The target was the YqcC-like domain-containing protein from Marinobacter.

Target sequence: MRDGHDTLGHTYQVADRLLAIEIQLRQMNCWQSEPLAAEKYLSREPFCLDTMSFEQWLQFVLLARLKQLVEDDQPLPMVSGVAPMAEEHYRSGSGPGQALIRELAALDELLGAKPG

Starting nanobody sequence: EVQLVESGGGVVQPGRSLRLSCAASGFTFSKYDMSWVRQAPGKGLEWIGDISPGGVTYYNPSLKSLVTISRDDSTNTLYLQMNSLRAEDTAIYYCAKFDWAYGNAGDLWGKGTLVTVSS

The two are predicted to dock like this:
């Protein structure tokens, strides 16, 4: 059952996923303190793969924008395909990325199209 | 039928201000992040900034004090205000639609509008 109070709950769930994703990036030593050079945002490839790492895209595009929208209580976009991209990026299965993949899958569920 | 059309370019004197417009059609403008990008003659593309559906802006740090991005969802129009223009701001200015399924601006860009800053 949907009502106005559930909207705040959804936003809190999204905020929790964003924090969990940040925690995973920090634990993987992938959180960087230096901002990206502006030209790195200029890409015609999916997820800016030719100009930045997937982890940089997560930090500086995905998390940066969604955190700001949550803080400002703005409408959240429909986001999809991040977990599949992470699965491809960490295909070896030997790295610490499995927890990150799970958090990204949870985020895709919260922000994706309604399941059929 | 999806289109982005930039306008407002032209020749301006150094030190002046200029506002560019980008008219959007064929999609629900109010639901999408939008971007401004420029390309100076003989140079690569330079990101200027983005704006979210709710008006939250993200700027290239080197341009942040010189530009302001805004949007008017009632007229499906994106704006770029540029102040204190210099010769180095001479460029073709493009608007683009951010596509979260693609993870960046994707393939939908306008044709651009030329700004020439010249005495």
């Amino acid at each position: 059952m949907r009502d106005g109070h559930d909207t705040l709950g959804h936003t809190y769930q999204v905020a929790d996923r964003l924090l969990a994703i940040e925690i995973q990036l920090r634990q993987m030593n992938c959180w960087q303190s230096e901002p990206l050079a502006a030209e790195k945002y200029l890409s015609r490839e999916p997820f800016c793969l030719d100009t930045m790492s997937f982890e940089q895209w997560l930090q500086f595009v995905l998390l940066a924008r969604l955190k700001q929208l949550v803080e400002d209580d703005q409408p959240l976009p429909m986001v999809s395909g991040v977990a599949p991209m992470a699965e491809e990026h960490y295909r070896s299965g030997s790295g610490p990325g499995q927890a990150l993949i799970r958090e990204l899958a949870a985020l895709d569920e919260l922000l994706g199209a309604k399941p059929g | 039928e999806v289109q982005l059309v930039e306008s407002g370019g032209g020749v301006v004197q150094p030190g002046r201000s200029l506002r560019l417009s980008c008219a959007a059609s064929g999609f629900t403008f109010s639901k999408y992040d939008m971007s401004w990008v420029r390309q100076a003659p003989g140079k690569g593309l330079e990101w200027i900034g983005d704006i979210s559906p709710g008006g939250v802006t993200y700027y290239n740090p080197s341009l942040k004090s010189l530009v302001t991005i805004s949007r008017d969802d009632s007229t499906n129009t994106l704006y770029l205000q540029m102040n204190s223009l210099r010769a180095e701001d001479t460029a073709i200015y493009y608007c683009a639609k951010f596509d979260w399924a693609y993870g960046n601006a994707g393939d939908l860009w306008g044709k651009g509008t030329l700004v020439t800053v010249s005495s």

All structures and binding effects described here were computed, not measured.

The first step, Trp100Phe, pushed predicted binding downward. In the binder's CDR3 loop, Trp100 had rested against the target's Leu62, Arg65, Pro77 and Val79, whereas the variant could not be placed reliably. The smaller ring probably covered too little of this mostly nonpolar patch, and the starting design remained the running best.

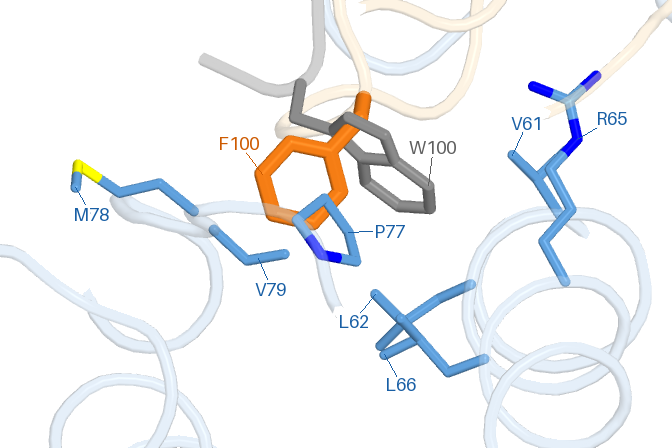
Trp100Phe laid onto the earlier design's pose, with the old side chain gray, the new one orange and target residues, including Leu62, Arg65, Pro77 and Val79, blue. Only one of the repeated predictions is pictured each time, with dashes for its possible hydrogen bonds; some don't hold up in repeat predictions, and the text doesn't count them.

The effect of Val56Leu on modelled binding was detrimental. Val56, in CDR2, had touched the target's Leu69, but with leucine no dependable complex emerged. Both residues are hydrophobic, so length or branching may have made the difference.

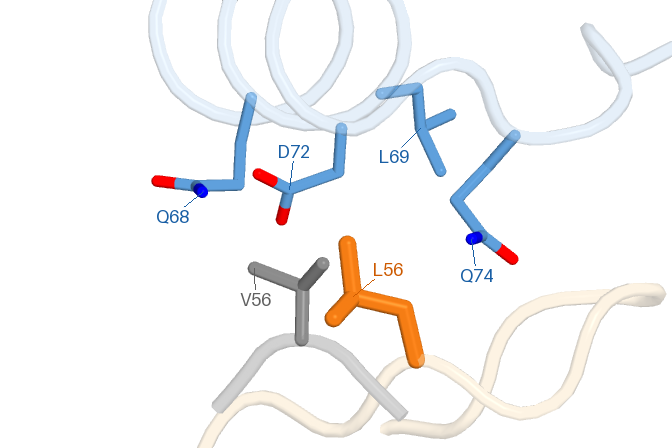
Val56Leu beside the target's Gln68, Leu69, Asp72 and Gln74.

In the Tyr58Phe+Gly106Arg variant, the predicted interaction was greatly strengthened. Without its hydroxyl, the CDR2 ring at 58 still lay against the target's Arg65 and also met Gln68. In CDR3, Gly106 had made no lasting contact, while arginine hydrogen-bonded to the backbone of the target's Tyr41 and Ser43, a role suited to its long reach and several donors. Nearby, a backbone bond to the target's Phe47 passed from binder Tyr102 to Gly103. The pair became the running best, although their separate contributions were unknown.

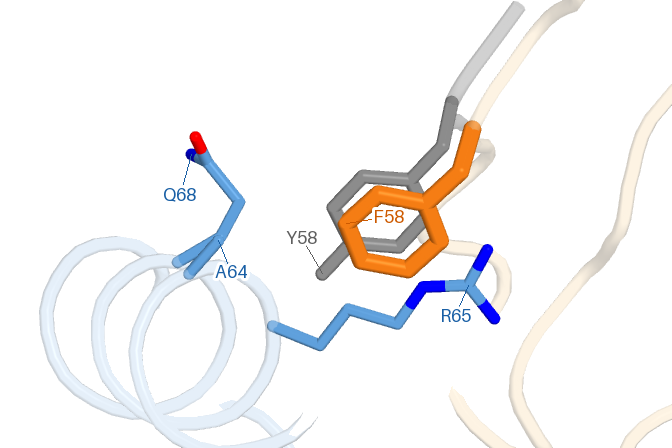
Tyr58Phe with the target's Ala64, Arg65 and Gln68.

Compared with the running best, the binder carrying Ala101Ser+Arg106Pro showed a large loss of predicted affinity. The backbone of Ala101 had bonded to the target's Ser80, and Arg106 to its Tyr41 and Ser43; the variant had no trustworthy placement. Proline cannot donate hydrogen bonds and restricts loop shape, a plausible cause, though this step did not separate the two changes.

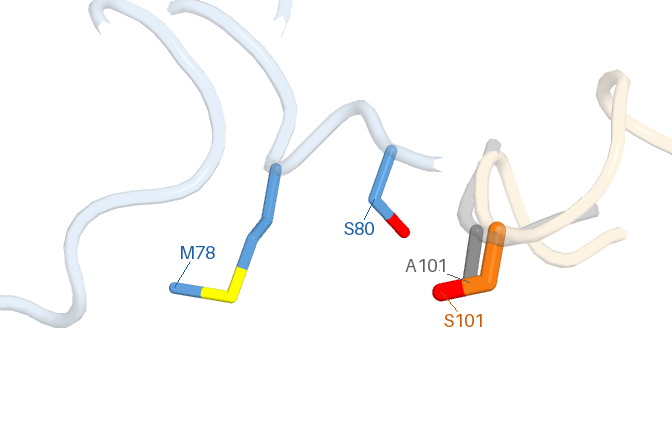
Ala101Ser near the target's Met78 and Ser80.

Phe58Asp was predicted to be a major setback. The ring had leaned on the target's Arg65 and Gln68, and aspartate left the binding geometry uncertain. An acid beside arginine can look attractive, but this position apparently needed a broad nonpolar face more than a complementary charge.

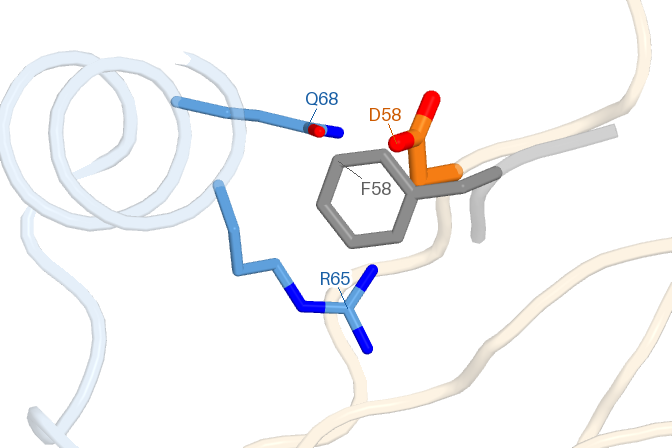
Phe58Asp next to the target's Arg65 and Gln68.

Trp100Tyr+Gly103Ser moved computed binding downward. Tyr100 kept the target's Leu62 and Val79 and added Trp57, but gave up Val61, Arg65 and Pro77. Ser103 touched the target's Pro46 in place of glycine's backbone bond to Phe47. The whole binder shifted, gaining contacts around the target's Met78 while its framework lost some with the target's Ala38 and Leu42, seemingly a poor exchange.

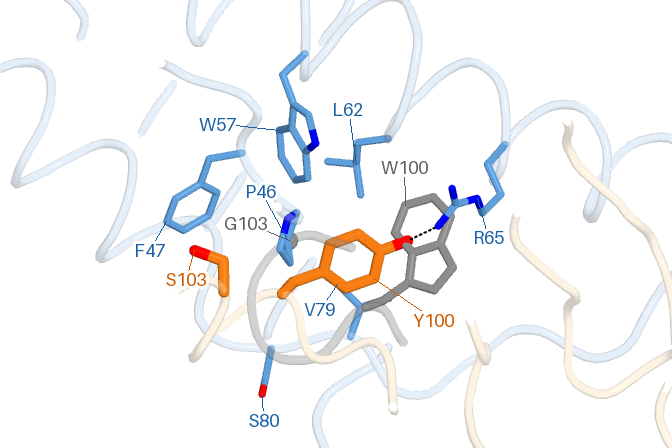
Trp100Tyr+Gly103Ser among target residues including Pro46, Phe47, Trp57, Leu62 and Val79.

The predicted effect of Tyr102Leu on binding was favorable. The CDR3 tyrosine had only grazed the target's Pro46, Phe47 and Ser80, whereas leucine settled against its Val79, a natural aliphatic pairing. Binder residues Ala101, Ala105 and Arg106 gained contacts with the target's Pro77, Glu45 and Leu42, respectively, which suggested a better seated loop despite some losses elsewhere. Leu102 was carried forward.

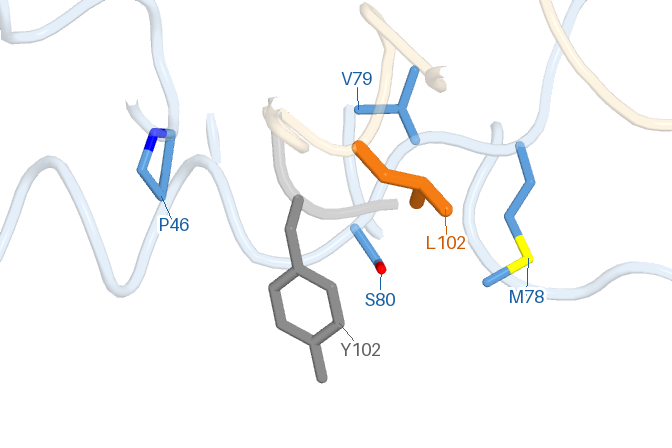
Tyr102Leu with the target's Pro46, Met78, Val79 and Ser80.

In the Phe58Trp+Gly103Leu variant, the modelled interaction was severely weakened. Trp58 retained the target's Arg65 but lost Gln68. Leu103 kept the backbone bond to the target's Phe47 and added packing against that residue and Trp57, yet binder Trp100, Ala101 and Ala105 each lost a contact. The extra bulk may have unseated CDR3, though neither change could be blamed alone.

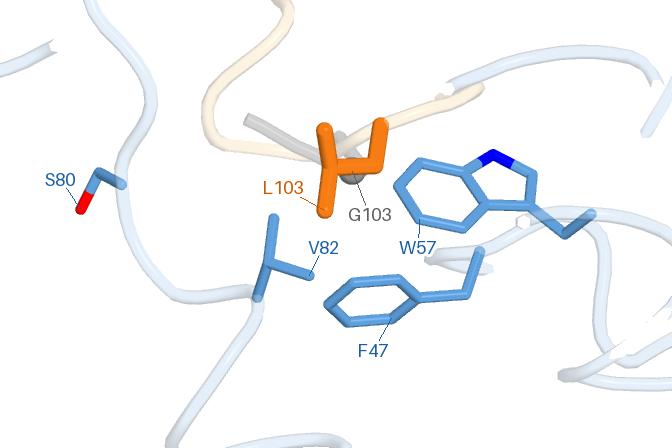
Gly103Leu beside the target's Phe47, Trp57, Ser80 and Val82.

Relative to the running best, the binder carrying Gly103Val showed a steep drop in expected affinity. Glycine had bonded, backbone to backbone, with the target's Phe47, and valine yielded no convincing complex. Serine and leucine here had also appeared in poorer variants, so the loop probably depended on glycine's small size or backbone freedom.

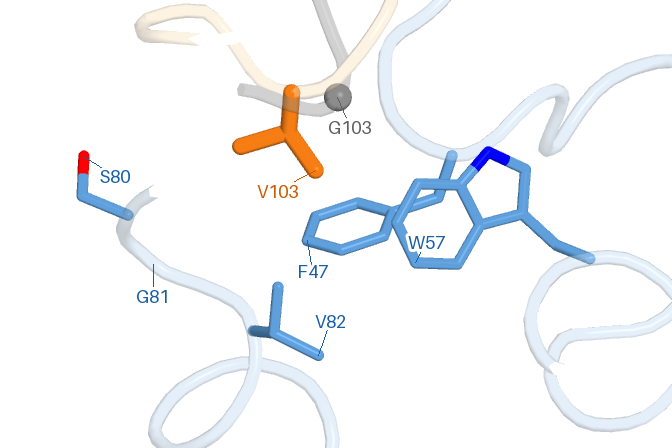
Gly103Val near target residues including Phe47, Trp57 and Ser80.

Leu102Arg+Arg106Pro was likely a serious setback, according to the prediction. It removed both the leucine that met the target's Val79 and the arginine that engaged its Tyr41, Leu42 and Ser43, leaving no reliable arrangement. A charge beside a nonpolar partner, a stiffened loop, or both could have been responsible.

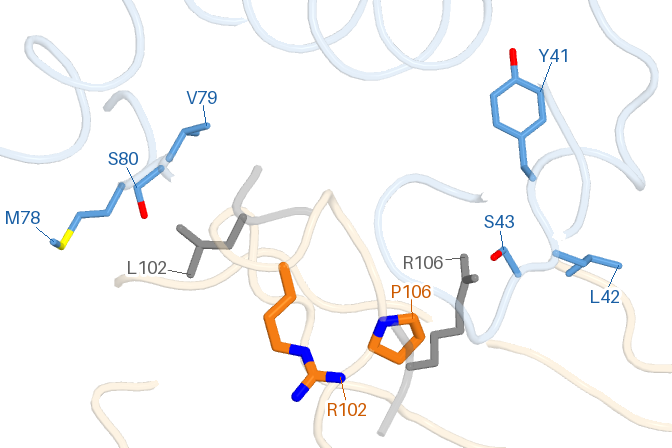
Leu102Arg+Arg106Pro with target residues including Tyr41, Leu42, Ser43 and Val79.

Phe98Leu pushed predicted binding upward. Phe98, at the base of CDR3, had merely brushed the target's Arg65, and leucine made no persistent contact, so direct packing did not explain the gain. The effect may have been indirect: binder Asp50 and Trp100 regained packing on the target's Arg65 and Val79, respectively, and the backbone bond to its Phe47 moved from binder Gly103 to Leu102. Leu98 joined the running best.

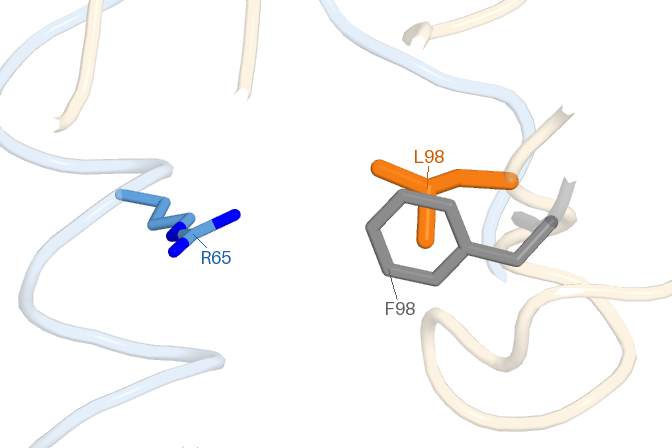
Phe98Leu and the target's Arg65.

The effect of Ala101Ser alone on computed binding was about neutral. Both side chains only skimmed the target's Met78 and Ser80, and the running best kept alanine. This tolerance pointed to proline as the likelier problem in Ala101Ser+Arg106Pro, although the surrounding loop had since changed.

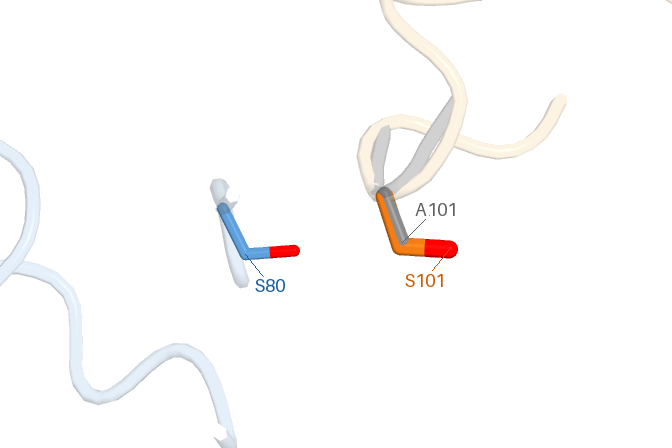
Ala101Ser beside the target's Ser80.

In the Phe58His variant, the predicted interaction was much weakened. Phenylalanine's packing on the target's Arg65 and Gln68 gave way to an uncertain placement. Histidine is aromatic but smaller and more polar, so a flat ring alone seemed insufficient.

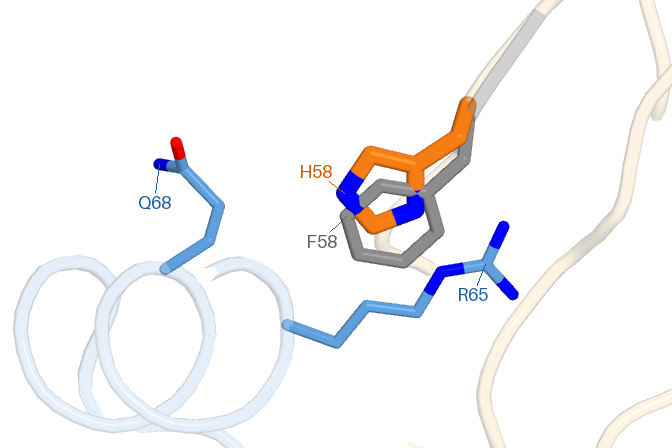
Phe58His laid onto the earlier design's pose, with the target's Arg65 and Gln68.

Against the running best, the binder carrying Trp100Glu showed a heavy loss of modelled affinity. Tryptophan had spanned the target's Val61, Leu62, Arg65, Pro77 and Val79, and no credible complex remained with glutamate. A small charged group presumably made a poor cover for that largely hydrophobic surface, even with an arginine nearby.

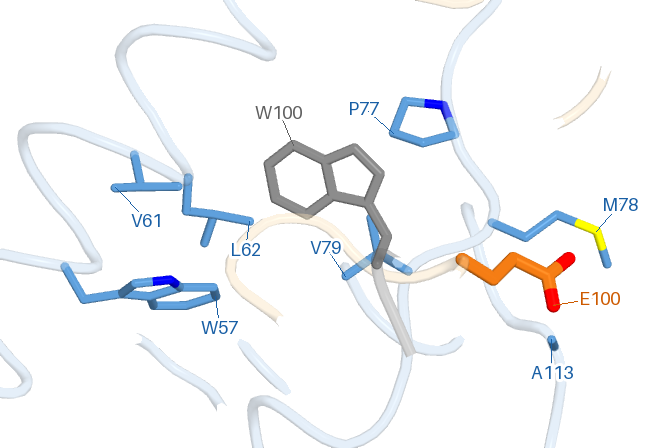
Trp100Glu overlaid on the earlier design's pose, among target residues including Val61, Leu62, Pro77 and Val79.

Asp50Gly was expected to be a large setback. In CDR2, Asp50 had both pressed against the target's Arg65 and formed a salt bridge with it. Glycine offered neither the charge nor the side chain, which probably explained why the variant found no well-defined position.

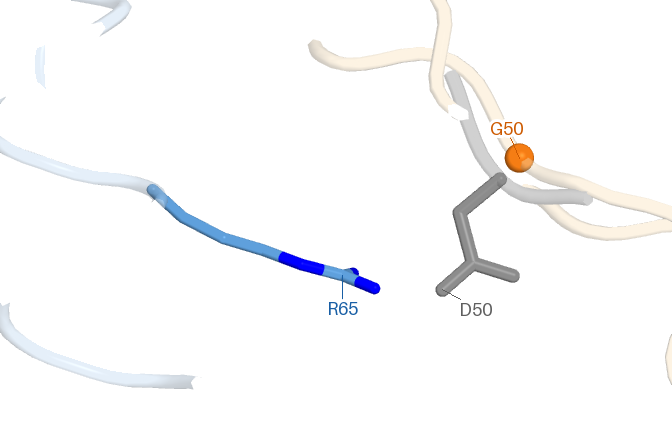
Asp50Gly set onto the earlier design's pose, beside the target's Arg65.

Gly54Ile drove predicted binding sharply downward. This CDR2 glycine had scarcely reached the target's Gln74 and Pro75, while isoleucine lay against both, and binder Gly103 recovered its backbone bond to the target's Phe47. These added contacts did not explain the loss; perhaps the turn needed a backbone shape that isoleucine adopts poorly.

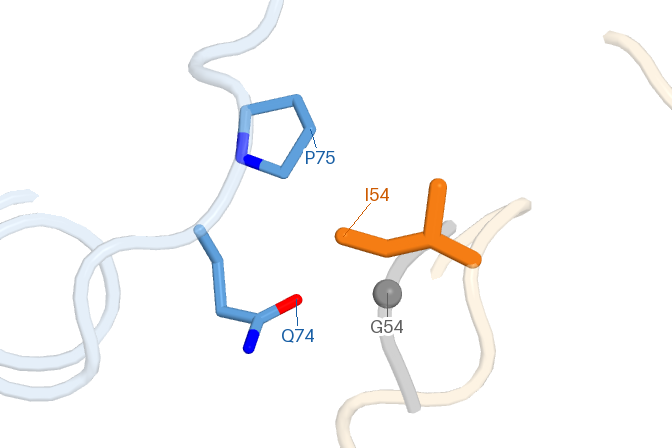
Gly54Ile with the target's Gln74 and Pro75.

The computed effect of Gly54His on binding was detrimental, though less severe than that of isoleucine. Histidine rested on the target's Pro75, where glycine had made only a glancing contact. A second, chemically different side chain had added contact without benefit, again suggesting a preference of the loop itself for glycine.

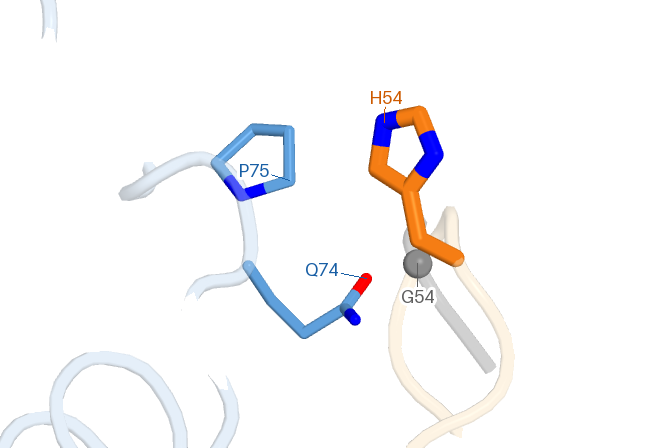
Gly54His next to the target's Gln74 and Pro75.

In the Trp100Tyr variant, the modelled interaction was greatly weakened. Tryptophan's contacts with the target's Val61, Leu62, Arg65, Pro77 and Val79 were replaced by no dependable binding mode. As with phenylalanine, a single ring appeared unable to stand in for the larger indole.

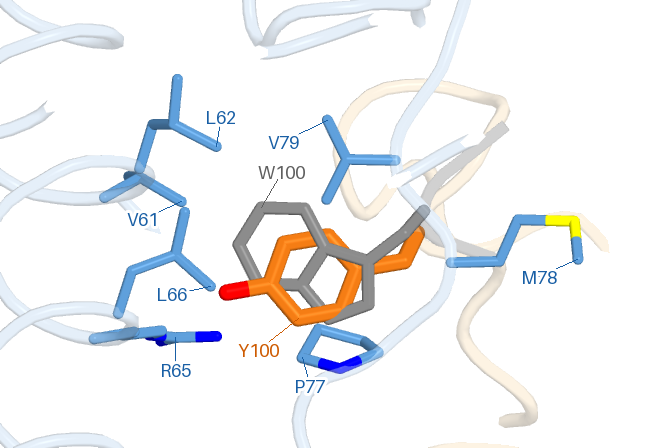
Trp100Tyr among target residues including Val61, Leu62, Arg65, Pro77 and Val79.

The best design overall carried Tyr58Phe+Phe98Leu+Tyr102Leu+Gly106Arg and was predicted to bind far better than the start.

Final sequence: EVQLVESGGGVVQPGRSLRLSCAASGFTFSKYDMSWVRQAPGKGLEWIGDISPGGVTFYNPSLKSLVTISRDDSTNTLYLQMNSLRAEDTAIYYCAKLDWALGNARDLWGKGTLVTVSS

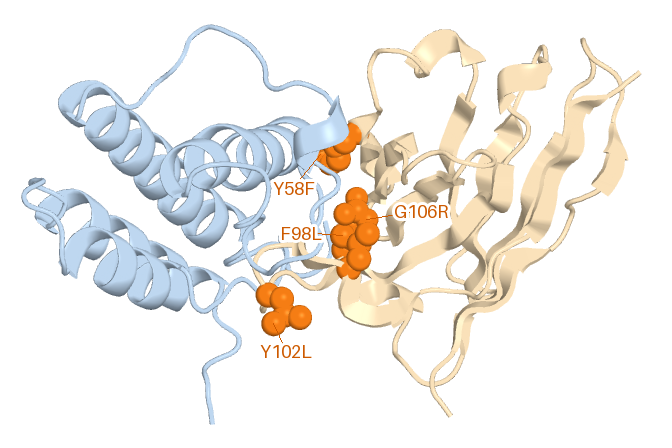
The whole final complex, with the target pale blue, the binder pale orange and the side chains that differ from the start as orange spheres.

The predictions favored a binder that surrounded the target's Arg65 with three side chains: an aspartate at 50 for the salt bridge, a phenylalanine at 58 that also reached the target's Gln68, and a tryptophan at 100 that covered its Val61, Leu62, Pro77 and Val79. They also favored arginine at 106, introduced together with Phe58, bonding to the backbone of the target's Tyr41, and a compact valine at 56 against the target's Leu69, Asp72 and Gln74. Leucine was preferred to the original aromatics at 98 and 102, possibly by helping the CDR3 backbone bond to the target's Phe47 and Trp57. Binder framework residues Val37, Leu45, Trp47 and Asn60, which were never varied, covered the target's Ala38, Tyr41 and Leu42.

The changes to avoid, by the same predictions, were smaller residues at 100, polar or charged ones at 58, leucine at 56, loss of the acid at 50, and side chains in place of the glycines at 54 and 103, even when they added contacts. Proline at 106, arginine at 102 and tryptophan at 58 also appeared only in much poorer variants, though each was tested alongside another change.